# Side-chain replacements in a minibinder against a RelE/StbE toxin

The target was a bacterial addiction module toxin of the RelE/StbE family.

Target sequence: MDTQNTLTLMWGDDAAADFKKILDFLEENSPAAMERLIAAVENKTEELRSFPKMHRIGRMDGTREMLVKPSYVIVYTETDEVIRINRMLHTSQQWP

Starting binder: KLSAKAREKITNNFKQEVRGILKQFDKETSGDVSQEKFKKFMDQARQAAEDFEDDIEDAEFAEAAAEEEQ

Backbone model:
């Protein structure tokens, strides 16, 4: 029962939509980049479950920003129990 | 090296596979999505991209072999 120490990680609906748009773009333009990005996202989000406070304080209050190579940023919040991924954006995008 | 026709066919198959994965993802999600479910769809898309690269390589070798026989 108590064998797991990693936080629960959830993707918010805006972040899931962001990721879908990125895959739609890469499906048209670079299948190899799609494969590499997915691998990087899987690795970085698993790392995040163990080290939720490792990344810089984000532009929006209460968030942090994790870089995912080569050019994406994951915006997330964390509590003692849950990591919620709020957005996934290309570093060239204007936001919030 | 691969003919435009062969590349187009392989690319269209890949696009259809990814679109199917994304449609299923939309059907299965409302609100926040667990990492487990999200990873399931990520793994499917990753496999499709790997299969695309393999199909391109296989077709390139097949066309090269056919040219040698002429």
């Amino acid at each position: 029962m108590d064998t797991q120490n990693t936080l629960t990680l959830m993707w918010g609906d805006d972040a899931a939509a962001d990721f879908k748009k990125i895959l739609d773009f890469l499906e048209e333009n670079s299948p190899a980049a799609m494969e590499r990005l997915i691998a990087a996202v899987e690795n970085k989000t698993e790392e995040l479950r163990s080290f939720p406070k490792m990344h810089r304080i984000g532009r929006m209050d209460g968030t942090r920003e994790m870089l995912v190579k080569p050019s994406y940023v994951i915006v997330y919040t964390e509590t003692d129990e849950v990591i919620r991924i709020n957005r996934m954006l290309h570093t060239s995008q204007q936001w919030p | 090296k691969l003919s435009a026709k062969a590349r187009e066919k392989i690319t269209n198959n890949f696009k259809q596979e990814v679109r199917g994965i994304l449609k299923q993802f939309d059907k299965e999600t409302s609100g926040d999505v667990s990492q487990e479910k999200f990873k399931k769809f990520m793994d499917q898309a990753r496999q499709a991209a790997e299969d695309f690269e393999d199909d391109i390589e296989d077709a390139e070798f097949a066309e090269a072999a056919a040219e040698e026989e002429q």

All structures and binding outcomes here were computational predictions, and none was measured.

## The loop and the two helices

Trial 1 put alanine in place of the binder's Val33 and serine in place of Arg46. Val33 made a backbone hydrogen bond with the target's Trp11, while Arg46 lay against target Glu35, Ile38 and Ala39 and formed salt bridges with Glu35 and Glu42. The variant underperformed the starting design in silico. Ala33 kept the backbone bond, but Ser46 reached only target Ile38, so losing the long side chain was the likelier cost.

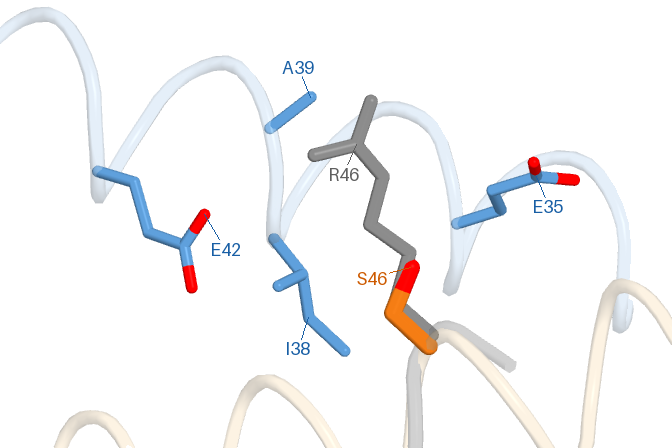
Serine (orange) in place of binder Arg46 (gray), with target Glu35, Ile38, Ala39 and Glu42 in blue. Dashes in these pictures mark polar contacts in a single prediction; some don't hold up in repeat predictions, and the text doesn't count them.

Trial 2 returned to the starting design, with methionine in place of Phe38, which rested on target Trp11, Ala16 and Phe19, and isoleucine in place of Ala45, which grazed target Leu23, Met34 and Ile38. In silico it was a draw, and neither was kept. Met38 covered the same hydrophobic patch, and Ile45 met target Ile38. Contacts lost elsewhere may have offset that gain.

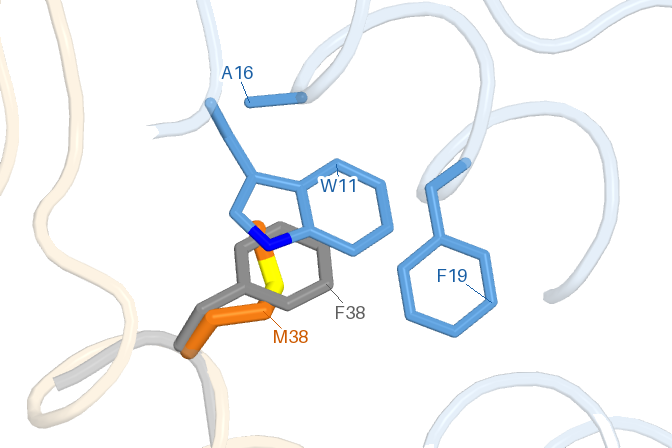
Methionine in place of binder Phe38, beside target Trp11, Ala16 and Phe19.

Trial 3 used tyrosine in place of Lys15, which touched target Glu27 and formed a salt bridge with Glu28, and isoleucine in place of Gly31, which brushed target Trp11 and Asp13. The pair underperformed in silico. Tyr15 touched both glutamates but offered no positive charge, a plausible cause, and Ile31 found no lasting partner.

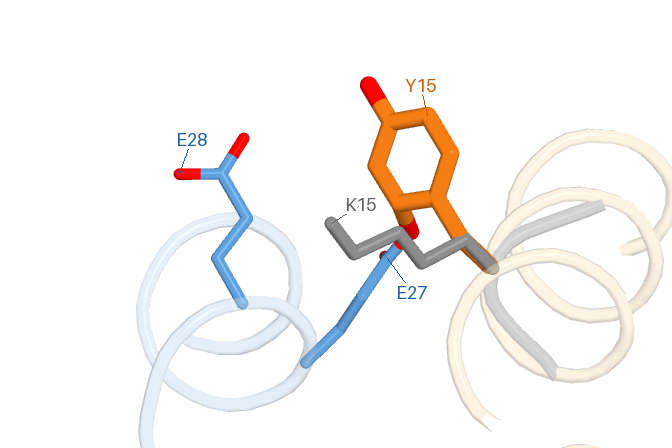
Tyrosine in place of binder Lys15, beside target Glu27 and Glu28.

Trial 4 combined tryptophan in place of Leu22, methionine in place of Phe38 and isoleucine in place of Ala49. The old residues touched, respectively, target Lys20, the patch around Trp11, and Glu35. This design outperformed the start in silico and became the current lead, with all three carried forward.

Trp22 spanned target Lys20 and Leu23, Ile49 covered target Pro31, Met34 and Glu35, and Met38 kept the old contacts. Binder Lys39 also gained a salt bridge with target Glu46. Wider nonpolar coverage from positions 22 and 49 probably helped, though no replacement was isolated.

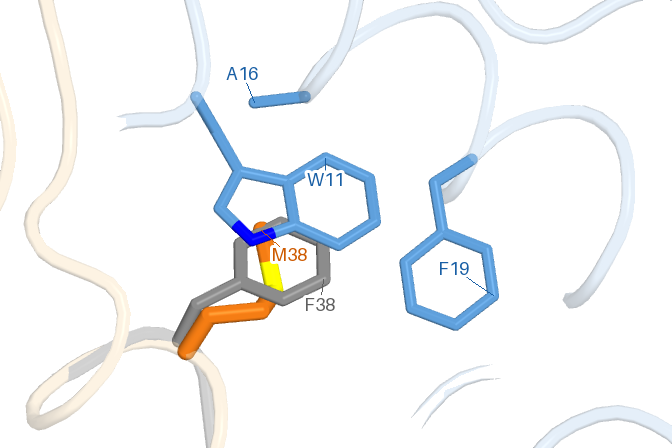
Methionine in place of binder Phe38, with target Trp11, Ala16 and Phe19.

## Around the target's Glu27 and Pro31

Trial 5 introduced leucine in place of Phe14, alanine in place of Val18 and glutamate in place of Lys39. Phe14 lay on target Glu27 and Pro31, Val18 on Glu27, and Lys39 on Glu42 and its salt-bridge partner Glu46. In silico, the result underperformed the current lead by a wide margin. Leu14 and Ala18 kept their partners with smaller side chains, while Glu39 put a negative charge beside target Glu46. Repulsion was the clearest suspect, perhaps compounded by thinner packing.

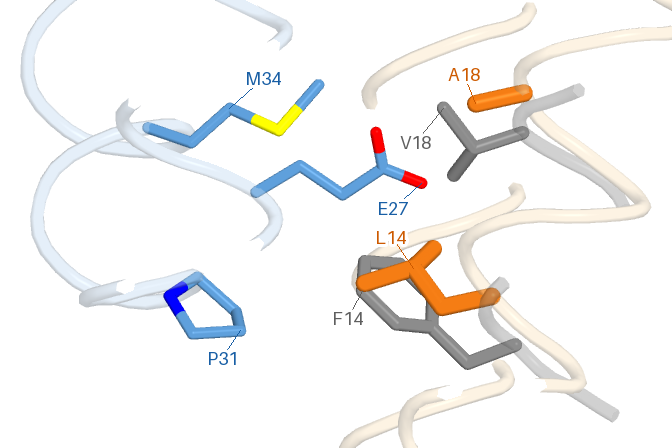
Leucine in place of binder Phe14 and alanine in place of Val18, near target Glu27, Pro31 and Met34.

Trial 6 placed isoleucine in place of Phe14, again the residue over target Glu27 and Pro31, and lysine in place of Gly31, which skimmed target Asp13. It underperformed badly in silico. Ile14 lost target Pro31 and hardly reached Glu27, while Lys31 made only glancing contacts. An aromatic face stacks well against proline, which may have made phenylalanine hard to replace here.

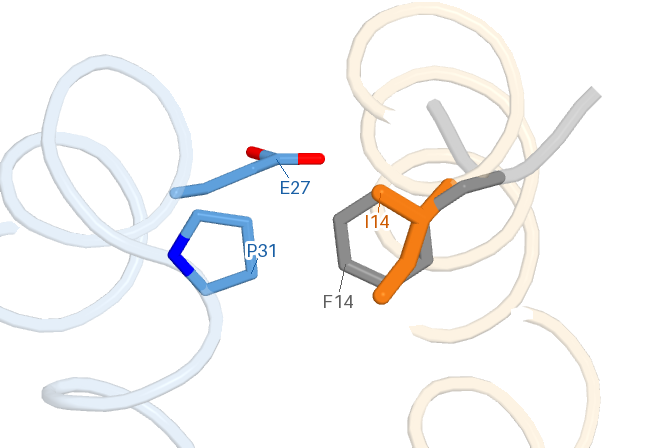
Isoleucine in place of binder Phe14, beside target Glu27 and Pro31.

## The target's strand and neighboring helix

Trial 7 had asparagine in place of Ser34, which touched target Met10, and aspartate in place of Glu36, a salt-bridge partner of target Arg49. The variant matched the current lead in silico and was not kept. Asn34 still touched target Met10, but the shorter Asp36 scarcely reached Arg49, suggesting that this salt bridge contributed little.

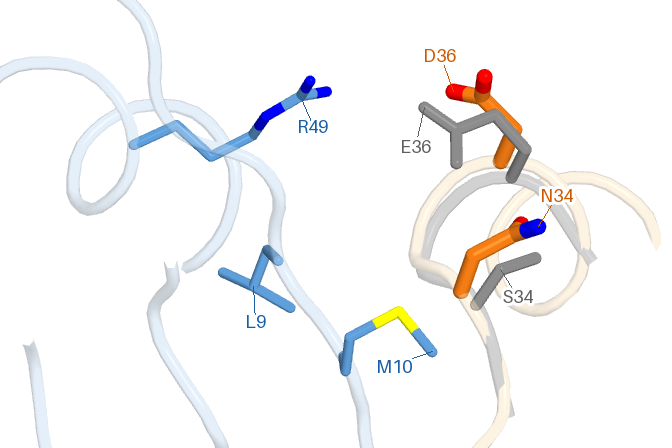
Asparagine in place of binder Ser34 and aspartate in place of Glu36, with target Leu9, Met10 and Arg49.

Trial 8 brought histidine in place of Gly31, isoleucine in place of Val33 and leucine in place of Met42. Gly31 grazed target Asp13, Val33 bonded to the backbone of Trp11, and Met42 sat against Phe19, Ile38 and Glu42. Performance in silico was about level, so the current lead stayed. Each new residue reproduced the old contacts, and leucine apparently suited that largely nonpolar site as well as methionine.

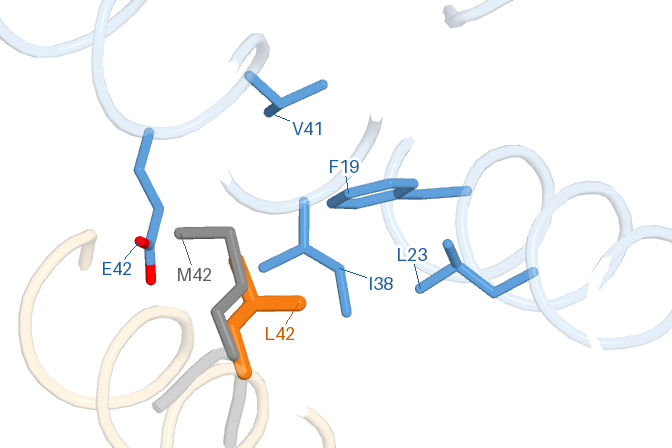
Leucine in place of binder Met42, among target Phe19, Leu23, Ile38, Val41 and Glu42.

## Along the target's Glu35, Ile38 and Glu42

Trial 9 set arginine in place of Val18, leucine in place of Arg46 and tyrosine in place of Ile49. Val18 touched target Glu27, Arg46 met Ile38 and paired with Glu42, and Ile49 covered Pro31, Met34 and Glu35. The combination heavily underperformed in silico.

Arg18 gained salt bridges with target Glu27 and Glu28, but these did not rescue it. Leu46 touched target Glu35 and Ile38 but lost Glu42, Tyr49 lost Glu35, and binder Phe14 came off target Pro31. The bulkier residues may have disturbed the fit around that proline.

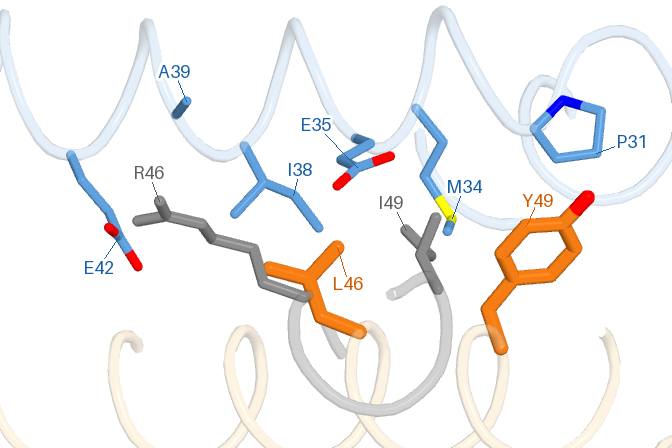
Tyrosine in place of binder Ile49 and leucine in place of Arg46, with target Pro31, Met34, Glu35, Ile38, Ala39 and Glu42.

Trial 10 tested lysine in place of Ser30, which had no stable partner, and lysine in place of Arg46, which contacted target Ile38 and Glu42. It tied with the current lead in silico and was set aside. Lys30 found no partner either, and Lys46 preserved both the packing and the salt bridge, as expected of another long, positive side chain.

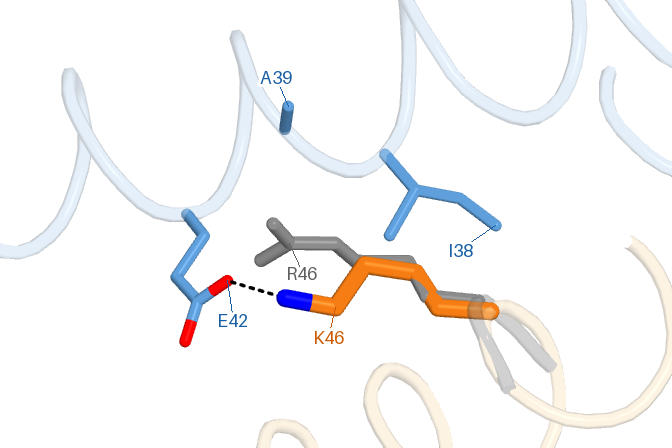
Lysine in place of binder Arg46, beside target Ile38, Ala39 and Glu42.

Trial 11 carried phenylalanine in place of Gln35, valine in place of Ile49 and glutamine in place of Glu50. Gln35 bonded to the backbone of target Leu9 and hydrogen-bonded to Trp11, Thr45 and Glu46. Ile49 lay over target Pro31, Met34 and Glu35, and Glu50 sat near the like-charged Glu35. No clear difference emerged in silico, and the current lead stood.

Phe35 kept the backbone bond and traded the other hydrogen bonds for packing on target Leu9, Thr45, Glu46 and Arg49. Val49 held the same partners, and Gln50 hydrogen-bonded to target Glu35. Gains and losses may have balanced, since the salt bridges from binder Glu36 and Lys39 disappeared.

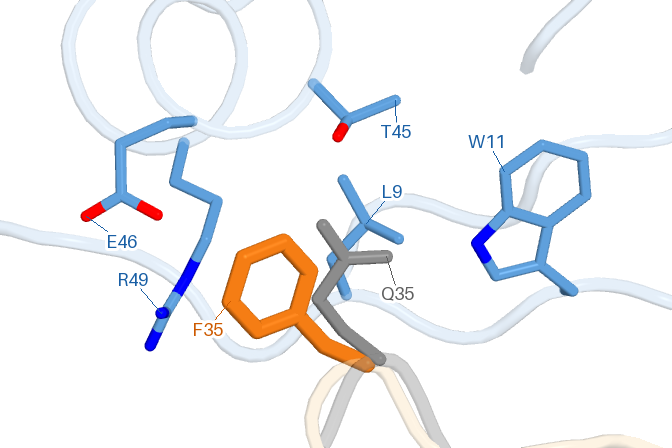
Phenylalanine in place of binder Gln35, with target Leu9, Trp11, Thr45, Glu46 and Arg49.

## The loop and the nonpolar face

Trial 12 paired alanine in place of Val33, the backbone partner of target Trp11, with leucine in place of Ala45, which only brushed target Met34 and Ile38. In silico it outperformed the current lead and took over, carrying both replacements forward.

Ala33 retained the backbone bond, Leu45 packed against target Ile38, and binder Phe25 regained contact with target Ala16. Filling the space beside Ile38 was a plausible benefit. However, Ile45 had made that contact in trial 2 without a net gain, so leucine's shape or the accompanying replacements may have mattered.

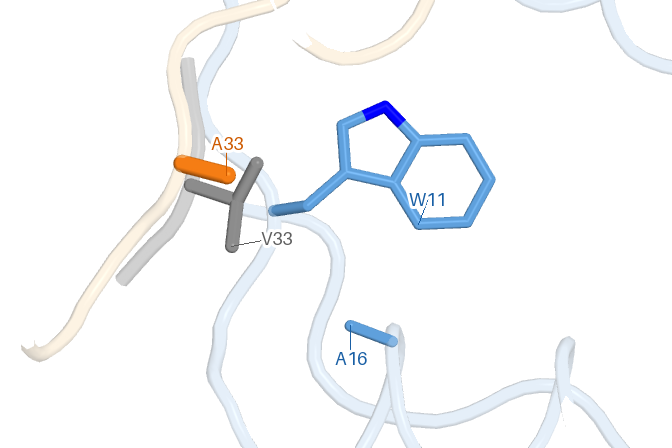
Alanine in place of binder Val33, near target Trp11 and Ala16.

Trial 13 put leucine in place of Trp22, valine in place of Ala33 and alanine in place of Ile49, all starting residues. Trp22 covered target Lys20 and Leu23, Ala33 bonded to Trp11, and Ile49 spanned Pro31, Met34 and Glu35. This design underperformed the current lead sharply in silico. Val33 kept the bond, but Leu22 only grazed target Lys20 and Asp24, and Ala49 retained just Glu35. That supported the inference that coverage from positions 22 and 49 mattered, without separating them.

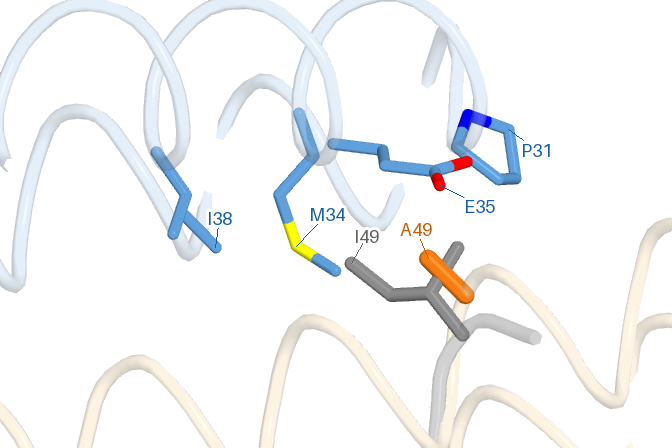
Alanine in place of binder Ile49, with target Pro31, Met34, Glu35 and Ile38.

## The second helix's polar and nonpolar contacts

Trial 14 used glutamine in place of both Arg46, which touched target Ile38 and paired with Glu42, and Glu50, which lay near target Glu35. The two designs ran even in silico, leaving the current lead unchanged. Gln46 lost the salt bridge but packed on target Glu35 and Ile38 and hydrogen-bonded to the Glu35 backbone, while Gln50 made no lasting contact. Position 46 thus seemed to need reach and polarity more than charge, though removing the acid at 50 could have masked a cost.

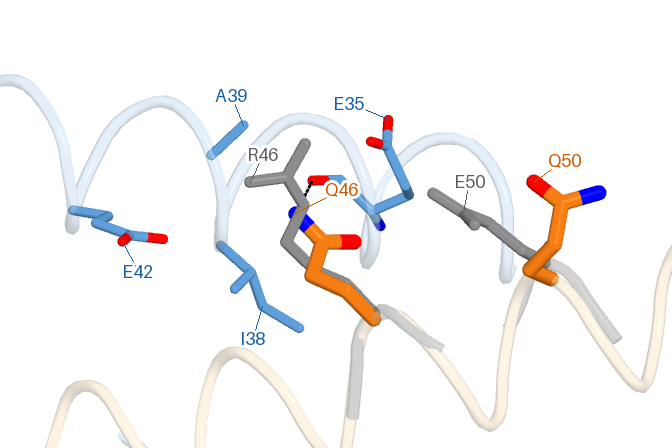
Glutamine in place of binder Arg46 and Glu50, with target Glu35, Ile38, Ala39 and Glu42.

Trial 15 introduced alanine in place of Val18, isoleucine in place of Met38 and leucine in place of Asp43. Val18 touched target Glu27, Met38 covered Trp11, Ala16 and Phe19, and Asp43 sat near the like-charged Glu42. The variant underperformed in silico. Ala18 hardly reached target Glu27, the binder's new Ile38 touched only Trp11, and Leu43 had no steady partner. Lost packing probably outweighed any relief from repulsion, with isoleucine lacking methionine's reach.

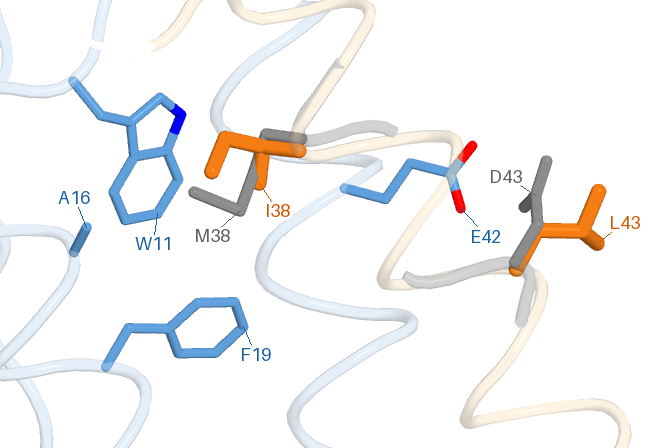
Isoleucine in place of binder Met38 and leucine in place of Asp43, with target Trp11, Ala16, Phe19 and Glu42.

Trial 16 combined glutamate in place of Met38, glutamine in place of Leu45 and valine in place of Ile49. These had covered, respectively, the target's Trp11 patch, its Ile38, and its Pro31, Met34 and Glu35. In silico, the design underperformed severely. The binder adopted a different pose, with none of the new residues in steady contact. Valine had been tolerated in trial 11, so the likelier cause was putting charged and polar groups against hydrophobic surface.

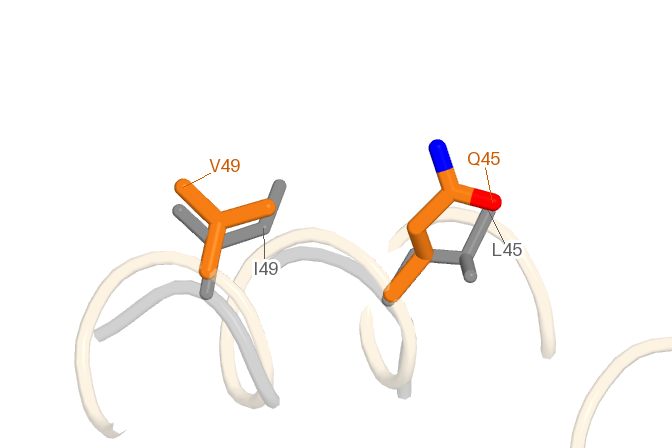
Valine in place of binder Ile49 and glutamine in place of Leu45, with the old binder laid onto the new pose and no target residue close enough to draw.

## What the target favored

The best design came from trial 12 and differed from the start at Trp22, Ala33, Met38, Leu45 and Ile49. It far outperformed the starting binder in silico, with a confidently predicted interface.

Final binder: KLSAKAREKITNNFKQEVRGIWKQFDKETSGDASQEKMKKFMDQLRQAIEDFEDDIEDAEFAEAAAEEEQ

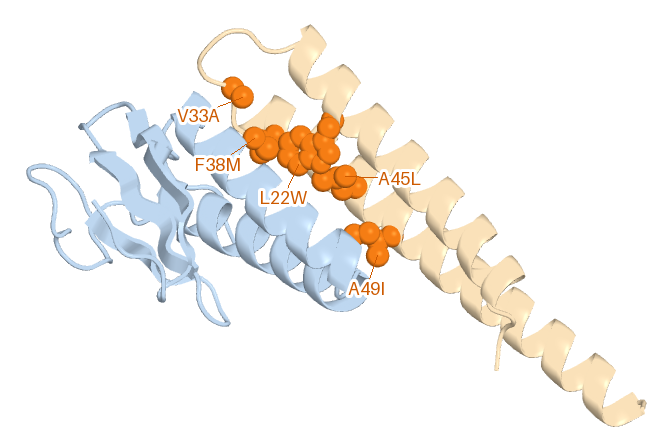
The final complex, with the target pale blue, the binder pale orange and the changed side chains as orange spheres.

Although most replacements were tested in groups, the predictions favored broad nonpolar coverage. That meant methionine or phenylalanine at binder position 38 over target Trp11, Ala16 and Phe19, methionine or leucine at 42, and leucine at 45 against target Ile38. They also favored tryptophan at 22 over target Lys20 and Leu23, with phenylalanine at 14 and isoleucine or valine at 49 around target Pro31.

Binder positions 33 and 35 bonded to the target's strand through their backbones and tolerated varied side chains. Near the target's glutamates, the predictions favored keeping binder Lys15 and Lys39, and a long polar residue at 46.

The replacements to avoid, on these predictions, were an acid at 39, charged or polar residues at 38 and 45, smaller side chains at 14, 18 or 22, serine or leucine at 46, and alanine or tyrosine at 49.